Supplementary note: single and combined substitutions in a nanobody against a helix-hairpin-helix domain protein

The surface covered by the binder is a patch of loops and helix ends on a helix-hairpin-helix domain-containing protein from Verrucomicrobiaceae. It combines exposed proline and phenylalanine side chains, open backbone, and a strongly basic stretch near the C-terminus. The binder is a nanobody, a single antibody domain. Every structure and every binding outcome described here is computed; none is measured.

Target sequence: MIVTGESALYHRQPAEQAGPGRIDINFGSQQELESLPGIGPVLAKAIMAARPFSSVEDLVRVRGVGSTQVEKLRPLIKAGRGRRSVDLR

Starting nanobody sequence: QVQLVESGGGLVQAGGSLRLSCAASGSISNLDSMGWYRQAPGKQRELVAVIFRSGRIDYADSVEGRSTISSDNAKNTVYLQLSSLKPEDTAVYYCNAVRVPGDIISGYTQYWGQGTQVTVSS

Modelled complex:
């Protein structure tokens, strides 16, 4: 249910509420990605090659990253800041 | 299956502005994202800006506040407006589109344009 007023700002999903310090899977450097648990150089490059991701859940499309690993990584990562464009239609 | 054609690149003075266009054709009704990458000489190709099917937009920190990605769905075109250009923005800019089939989680397809050169002189 969508709430009105300032509470409507929290309609953004919890994954986008991550504070500073989370690593951006779309824009983070290879070195930053390699700092993640279970992410070595090969997986870091594979993540970069599969960009862009619409959500952290989309990491499962990277060979070698399964849903269990995504759940472990979830508190450590984000997929962008979540802006909306003015759609010209 | 998807063709992407960039235009709008060129030579511009530092502090100037350019608008890049990417016209998409072919099987484009279900693309998951369109966006822009750039590659400067001797550097890795980097994501600059992306718009997702949901309408969500993200930018690289290096262009945040100096760029705007937008779409015109009637023209099947995505734009990247660059302003306050710096010499370090000099690169080949590539349009990119991604399709993720709903029934093939490990399968995704990327489409790339040929690139358009942006050169920013001091």
């Amino acid at each position: 249910m969508i709430v009105t007023g300032e509470s409507a700002l929290y309609h953004r999903q919890p994954a986008e509420q991550a504070g500073p310090g989370r690593i951006d899977i779309n824009f983070g450097s290879q070195q930053e990605l390699e700092s993640l648990p279970g992410i070595g150089p090969v997986l870091a490059k594979a993540i970069m090659a599969a960009r862009p991701f619409s959500s952290v859940e989309d990491l499962v499309r990277v060979r070698g990253v399964g849903s269990t690993q995504v759940e472990k990584l979830r508190p450590l990562i984000k997929a962008g800041r979540g802006r909306r464009s003015v759609d010209l239609r | 299956q998807v063709q992407l054609v960039e235009s709008g690149g060129g030579l511009v003075q530092a502090g100037g502005s350019l608008r890049l266009s990417c016209a998409a054709s072919g099987s484009i009704s279900n693309l998951d994202s369109m966006g822009w990458y750039r590659q400067a000489p001797g550097k890795q190709r980097e994501l600059v800006a992306v718009i997702f099917r949901s309408g969500r937009i993200d930018y690289a920190d290096s262009v945040e506040g100096r760029s705007t990605i937008s779409s015109d769905n009637a023209k099947n075109t995505v734009y990247l407006q660059l302003s306050s250009l710096k010499p370090e923005d000099t690169a080949v800019y590539y349009c990119n589109a991604v399709r993720v089939p709903g029934d093939i989680i490990s399968g995704y397809t990327q489409y790339w344009g040929q690139g358009t050169q942006v050169t920013v002189s001091s």

Numbering is sequential along each chain. In the starting model, the nanobody's second CDR loop crosses the target's Pro52-Phe53-Ser54 loop and reaches the segment from Ala79 to Arg83. Binder Phe52 lies against the first of these, while binder Arg56 and Asp58 hydrogen-bond to target backbone in and around both. The third CDR loop covers target Ala49 to Arg51 and Arg61, using Val100, Tyr108 and Gln110. From the framework, Leu47 and Ala60 pack against target Phe27, and Asp61 and Glu64 form salt bridges with target arginines. Each trial below alters the best design so far, called the incumbent.

Trial 1 makes the substitution Phe52Ile in the second CDR loop. Phe52 packs against target Pro52, Phe53 and Ser54. Predicted affinity falls by a large margin, and the incumbent stays. The model finds no reliable placement for the variant, so Ile52's contacts are unknown. A likely reason is the loss of the flat aromatic ring that faces proline and phenylalanine.

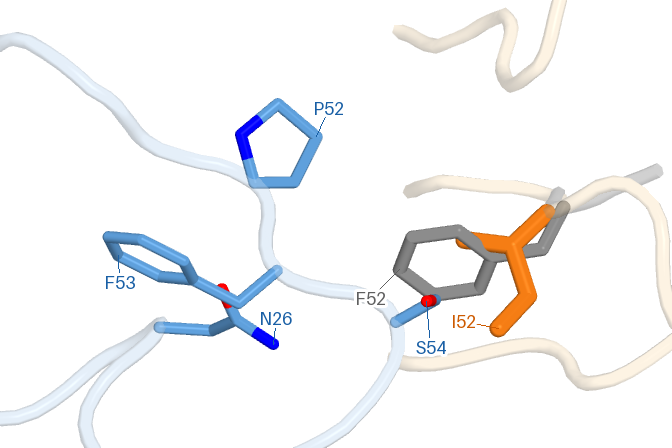
Phe52Ile, laid onto the earlier design's pose, with the old side chain in gray, the new one in orange and target Asn26, Pro52, Phe53 and Ser54 in blue. The close-ups each come from a single predicted structure, whose polar contacts are dashed; the discussion ignores those that don't recur across predictions.

Trial 2 combines Ile57Leu and Tyr59Phe in the second CDR loop with Val98Asp and Val100Ile in the third. Ile57 and Tyr59 lightly touch target Arg83, Tyr59 also grazes Phe27, Val98 skims Arg51, Pro52 and Arg61, and Val100 packs on Arg61. The variant comes out far behind in the prediction and is set aside. With no dependable pose, the contacts cannot explain the drop or say which substitution is responsible.

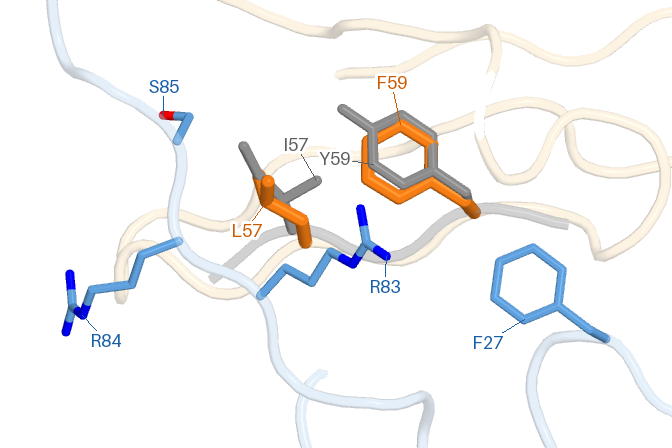
Ile57Leu and Tyr59Phe, laid onto the earlier design's pose, near target Phe27, Arg83, Arg84 and Ser85.

Trial 3 returns to position 52 with Phe52Tyr, which keeps the ring and adds a hydroxyl. The residue replaced is the same Phe52, resting on target Pro52, Phe53 and Ser54. The variant is predicted to bind more weakly, though the loss is smaller than with isoleucine, and the incumbent is retained. Its pose is too uncertain to read contacts from. The added polar group may suit this largely nonpolar contact poorly.

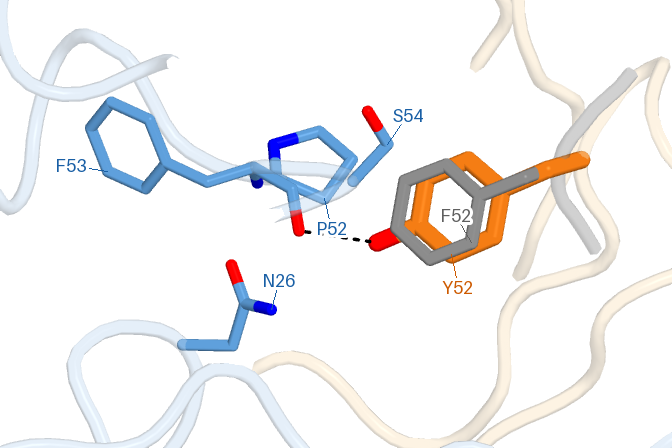
Phe52Tyr beside target Asn26, Pro52, Phe53 and Ser54.

Trial 4 tests Arg56Tyr. The arginine side chain hydrogen-bonds to the target backbone at Ser54 and Ala79, linking two loops. Predicted affinity drops sharply, and Arg56 remains in the incumbent. Where Tyr56 would sit is unresolved. Tyrosine is uncharged and has less hydrogen-bonding capacity than arginine, so it probably cannot replace both links.

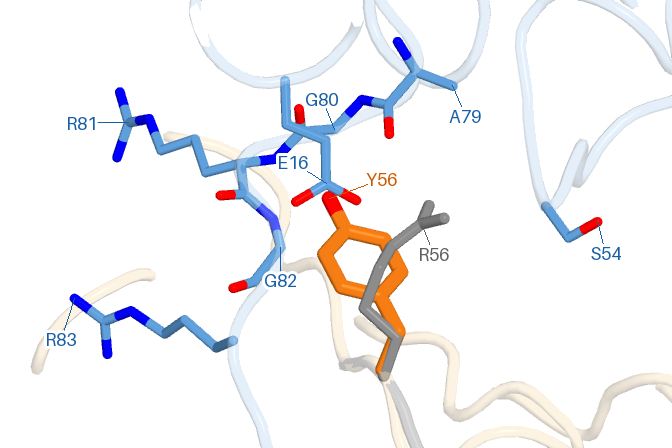
Arg56Tyr, laid onto the earlier design's pose, with target Glu16, Ser54, Ala79, Gly80, Arg81, Gly82 and Arg83.

Trial 5 joins four substitutions: Ser33Asp in the first CDR loop, Arg56Ile and Ile57Ser in the second, and Ile105Leu in the third. Ser33 brushes target Pro52, Arg56 makes the two backbone hydrogen bonds just described, Ile57 touches Arg83 lightly, and Ile105 has no lasting target contact. The combination is predicted to bind much more weakly, and none of it is kept. No trustworthy pose emerges. An isoleucine side chain cannot hydrogen-bond, which may contribute, but the four effects are not separated.

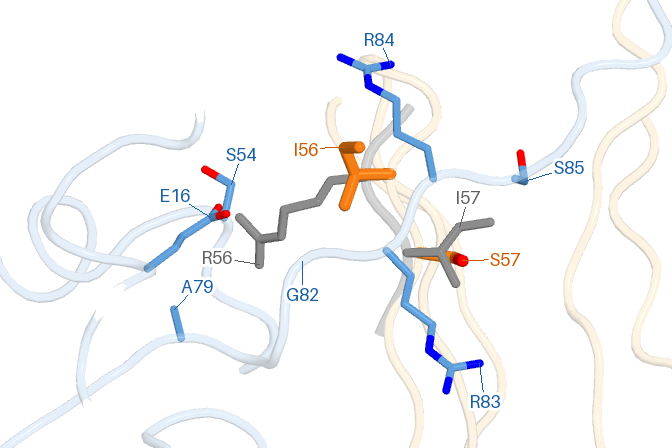
Arg56Ile and Ile57Ser, laid onto the earlier design's pose, near target Glu16, Ser54, Ala79, Gly82, Arg83, Arg84 and Ser85.

Trial 6 brings together Phe52Leu, Ile57Val, Val98Tyr and Ser106Tyr. Phe52 holds its place on the Pro52-Phe53-Ser54 loop of the target; the other three make only light contacts, Ile57 with Arg83, Val98 with Arg51, Pro52 and Arg61, and Ser106 with Arg61. In the prediction this variant lands far behind the incumbent, which is unchanged. The modelled complex is not firm enough to assign new contacts. Loss of the aromatic ring at position 52 is one plausible cause among four changes.

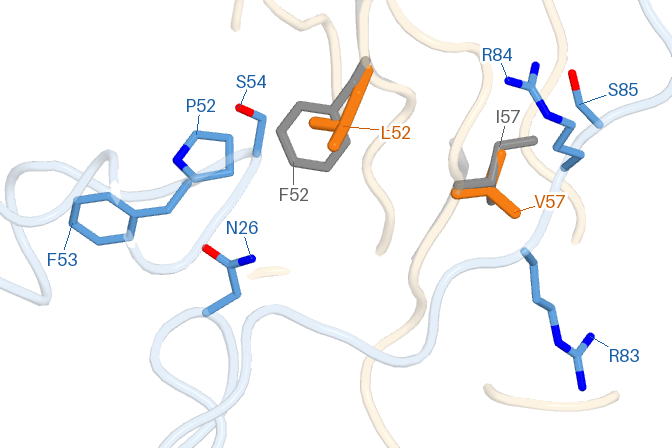
Phe52Leu and Ile57Val, laid onto the earlier design's pose, with target Asn26, Pro52, Phe53, Ser54, Arg83, Arg84 and Ser85.

Trial 7 carries Ser33Ala, Arg56His, Tyr59Arg and Val98Ile. Before the change, Ser33 brushes target Pro52, Arg56 hydrogen-bonds to the backbone of Ser54 and Ala79, Tyr59 lightly meets Phe27 and Arg83, and Val98 skims Arg51, Pro52 and Arg61. Predicted affinity again falls steeply, so all four original residues stay. The new contacts cannot be determined. Arg59 would add positive charge near target Arg83, a possible penalty, though nothing here isolates it.

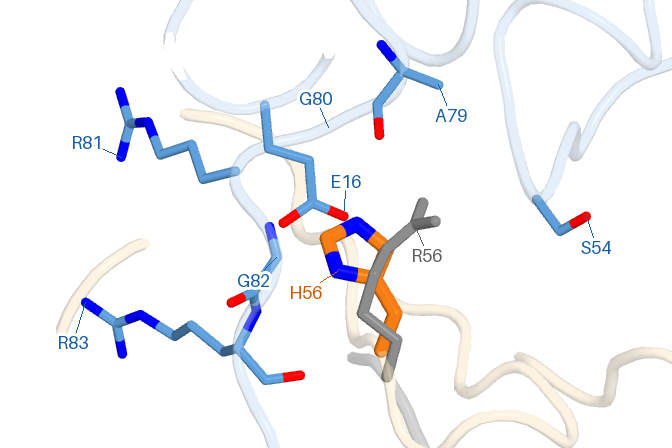
Arg56His, laid onto the earlier design's pose, near target Glu16, Ser54, Ala79, Gly80, Arg81, Gly82 and Arg83.

Trial 8 changes one residue, Ile57Thr, at the edge of the second CDR loop, where the isoleucine only grazes target Arg83. The variant is predicted to bind more tightly and becomes the incumbent, so Thr57 is carried forward. Thr57 itself keeps no steady contact with the target, and the whole pose moves somewhat. The listed contacts therefore do not explain the gain.

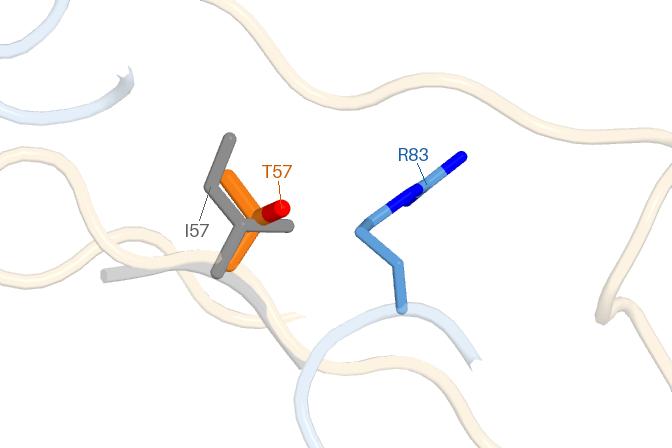
Ile57Thr, with the old binder laid onto the new pose, beside target Arg83.

Trial 9 places Gln110Arg in the third CDR loop of the Thr57 design. Gln110 hydrogen-bonds to the target backbone at Ala49 and Arg51. The substitution comes out behind in the prediction, and Gln110 is kept. Arg110 holds the bond at Ala49 but not the one at Arg51, while the pose shifts and binder Met34 and Asn73 gain packing on target Met1 and Ile2. The lost hydrogen bond may outweigh those additions.

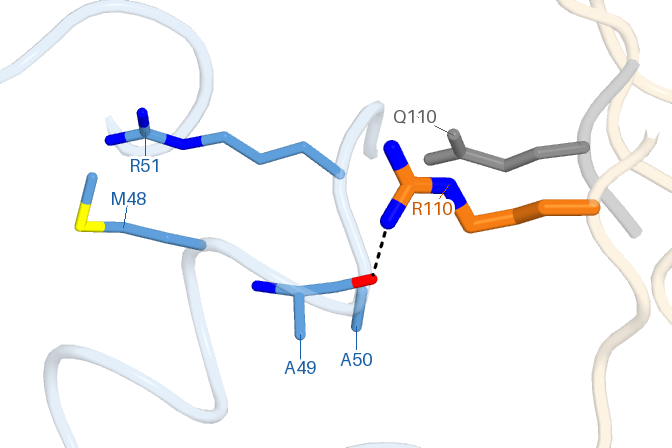
Gln110Arg with target Met48, Ala49, Ala50 and Arg51.

Trial 10 introduces Gly55Tyr in the second CDR loop. Gly55 has no steady target contact. The variant is predicted to bind more weakly, and glycine stays. Tyr55 reaches target Ser85 and Asp87 only lightly, the pose shifts, and neighboring Arg56 now packs on Gly82. Exchanging glycine for a large side chain may disturb the loop more than these contacts repay.

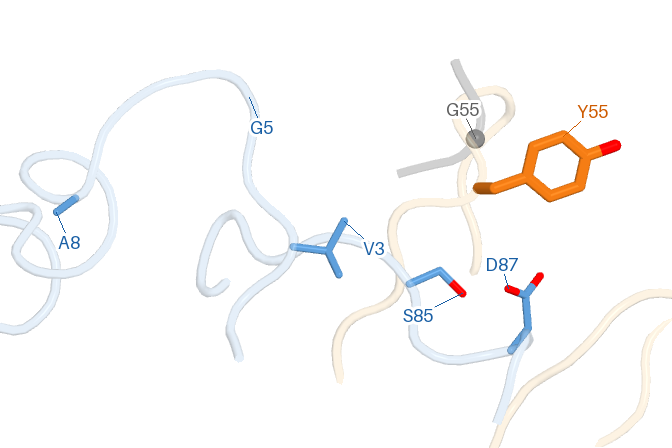
Gly55Tyr near target Val3, Gly5, Ala8, Ser85 and Asp87.

Trial 11 examines Phe52Leu alone, now alongside Thr57. Phe52 still packs on target Pro52, Phe53 and Ser54. Predicted affinity falls a long way, and the incumbent stands. The model offers no settled position for Leu52. As with isoleucine, a nonpolar side chain without a ring seems not to be enough here.

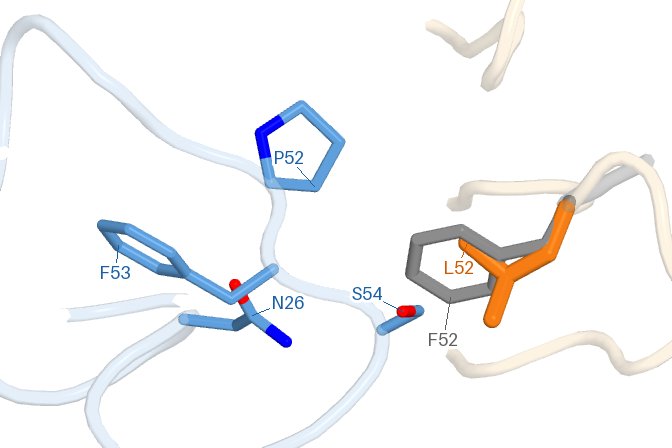
Phe52Leu, laid onto the earlier design's pose, with target Asn26, Pro52, Phe53 and Ser54.

Trial 12 keeps position 52 aromatic but enlarges it, with Phe52Trp replacing the ring that lies on Pro52, Phe53 and Ser54. This design comes out ahead in the prediction and becomes the new incumbent, with Trp52 and Thr57 together. Trp52 packs on the same three target residues. The pose shifts, binder Asn73 packs on target Ile2, and Tyr108 gains a hydrogen bond to the backbone of Ala50. Tryptophan's broader aromatic surface is a reasonable explanation.

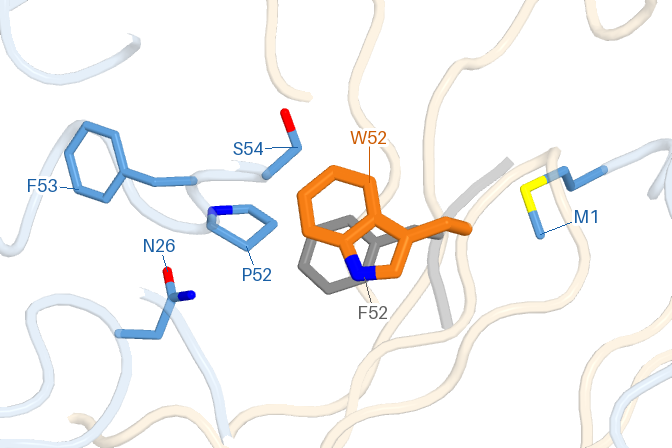
Phe52Trp with target Met1, Asn26, Pro52, Phe53 and Ser54.

Trial 13 makes Ile105Pro in the third CDR loop, at a residue with no lasting target contact. Predicted affinity is essentially unchanged, and the incumbent stays as it is. Pro105 does pack on target Arg61, but this extra contact brings no visible benefit.

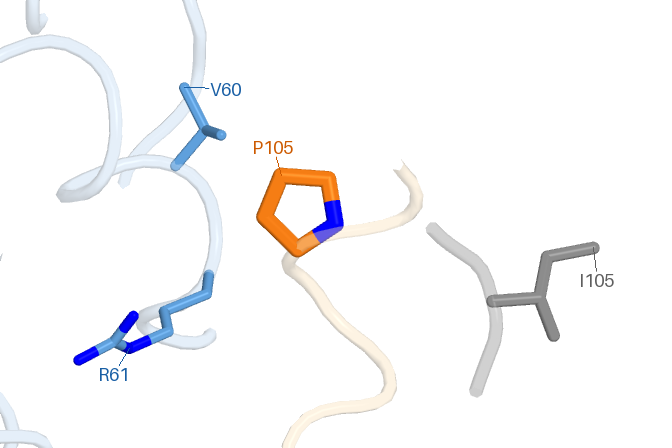
Ile105Pro, with the old binder laid onto the new pose, near target Val60 and Arg61.

Trial 14 replaces an acidic residue through Asp58Tyr. Binder Asp58 packs on target Phe27 and hydrogen-bonds to the backbone of Arg81 and Gly82. The prediction puts the variant far behind, and the aspartate is retained. No confident arrangement is found for Tyr58. Removing a negative charge beside the target's arginine-rich segment is a likely cost.

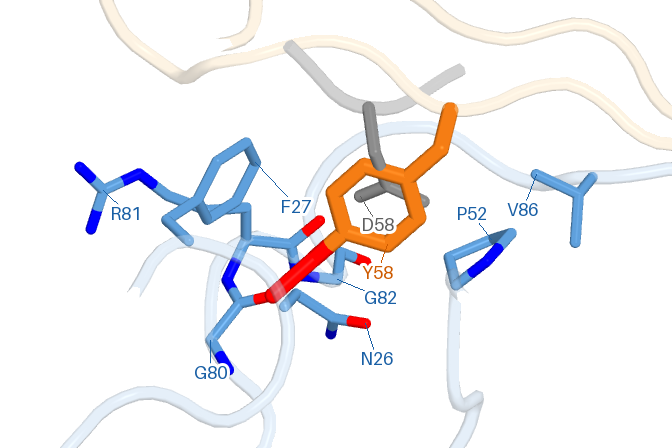
Asp58Tyr with target Asn26, Phe27, Pro52, Gly80, Arg81, Gly82 and Val86.

Trial 15 turns to the first CDR loop with Ser33Met. Ser33 makes slight contact with target Met1 and Pro52. Predicted affinity declines strongly, so serine remains. The contacts of Met33 cannot be read reliably. The longer side chain may simply be too large for this spot.

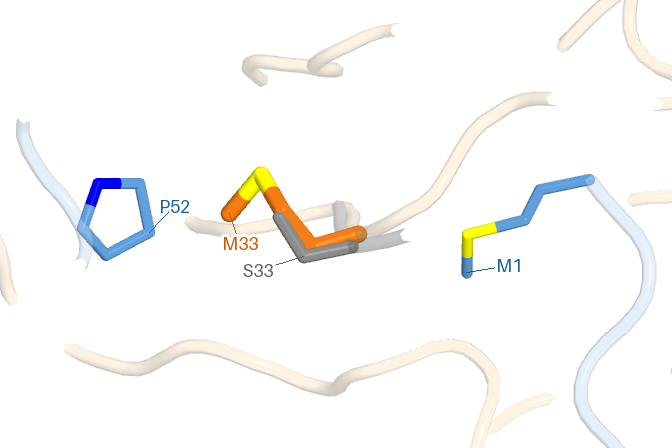
Ser33Met beside target Met1 and Pro52.

Trial 16 makes a smaller change at the same position, Ser33Thr, where the serine still lightly meets Met1 and Pro52. The variant is predicted to bind more weakly, by a lesser margin than methionine, and the incumbent holds. Thr33 packs on Pro52, yet Gln110 loses its hydrogen bond to the Arg51 backbone. Even modest added bulk may come at the expense of a neighboring contact.

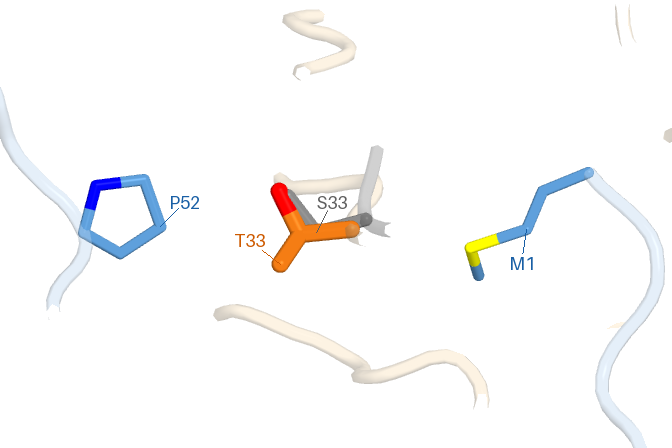
Ser33Thr beside target Met1 and Pro52.

Trial 17 applies Trp52Ile to the incumbent, replacing the tryptophan that covers target Pro52, Phe53 and Ser54. Predicted affinity falls heavily, and Trp52 stays. Ile52 has no dependable modelled position. The result matches the earlier isoleucine substitution and again suggests that an aromatic ring matters here.

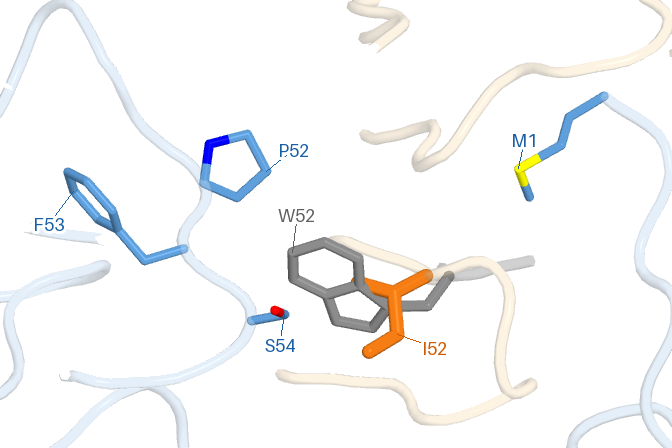
Trp52Ile, laid onto the earlier design's pose, with target Met1, Pro52, Phe53 and Ser54.

Trial 18 gathers four substitutions in the third CDR loop: Val100Lys, Pro101Leu, Ile105Pro and Gln110Arg. The first three positions have no steady target contact, while Gln110 hydrogen-bonds to the backbone of Ala49 and Arg51. The combination is predicted to bind more tightly, and all four changes enter the incumbent. Arg110 now hydrogen-bonds to the backbone of Ala50 and Arg51 and packs on Ala50, despite lying near the like charge of Arg61. Pro105 touches Arg61 lightly, Lys100 and Leu101 make no steady contact, and Tyr108 gives up its contacts with Ala50. Arg110's two hydrogen bonds may help, but the gain belongs to the group.

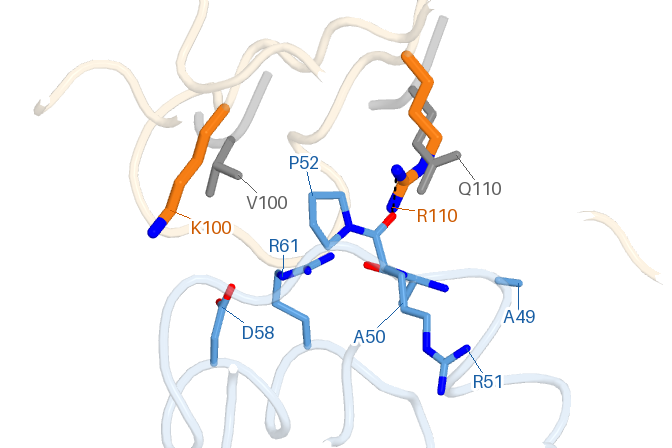
Gln110Arg and Val100Lys with target Ala49, Ala50, Arg51, Pro52, Asp58 and Arg61.

The design from trial 18 is the overall best, and its predicted affinity is far above that of the starting nanobody. It carries Trp52, Thr57, Lys100, Leu101, Pro105 and Arg110, and its modelled interface is held with moderate confidence.

Final nanobody sequence: QVQLVESGGGLVQAGGSLRLSCAASGSISNLDSMGWYRQAPGKQRELVAVIWRSGRTDYADSVEGRSTISSDNAKNTVYLQLSSLKPEDTAVYYCNAVRKLGDIPSGYTRYWGQGTQVTVSS

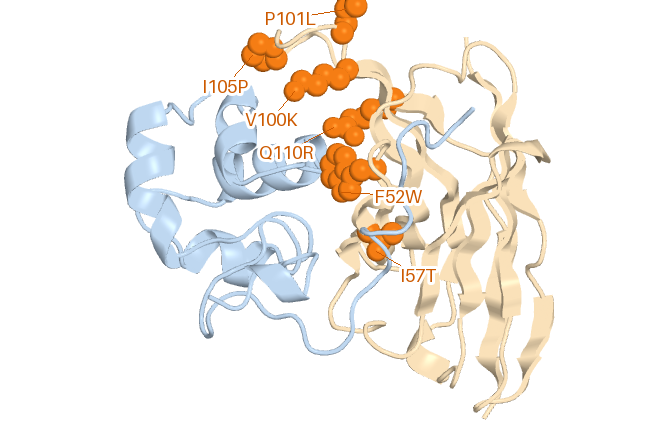
The whole final complex, with the target in pale blue, the binder in pale orange and the side chains that differ from the start as orange spheres.

Taken together, the predictions favor a binder that puts a broad aromatic side chain on the target's Pro52-Phe53-Ser54 loop. At binder position 52, tryptophan is preferred to phenylalanine, tyrosine is weaker, and isoleucine and leucine are much weaker. Position 56 favors arginine, whose side chain hydrogen-bonds to the backbone of target Ser54 and Ala79; tyrosine alone is costly, while isoleucine and histidine appear only in failing combinations. Position 58 favors aspartate, which suits the basic segment around target Arg81. Framework Glu64 also pairs with Arg81, although no trial tests it.

Elsewhere, restraint is favored. Position 33 does best with small serine, since threonine and methionine both lower predicted affinity, and glycine is preferred to tyrosine at 55. Threonine at 57 helps for reasons the contacts do not show. At position 110, a side chain able to hydrogen-bond to the backbone near target Arg51 looks useful: arginine is unfavorable alone in an earlier background but acceptable within the last combination, so its value depends on context. Proline at 105 is neutral alone, and the separate contributions of Lys100 and Leu101 remain unknown. The main things to avoid are losing the ring at 52, losing arginine at 56 or the acid at 58, and adding bulk at 33 or 55.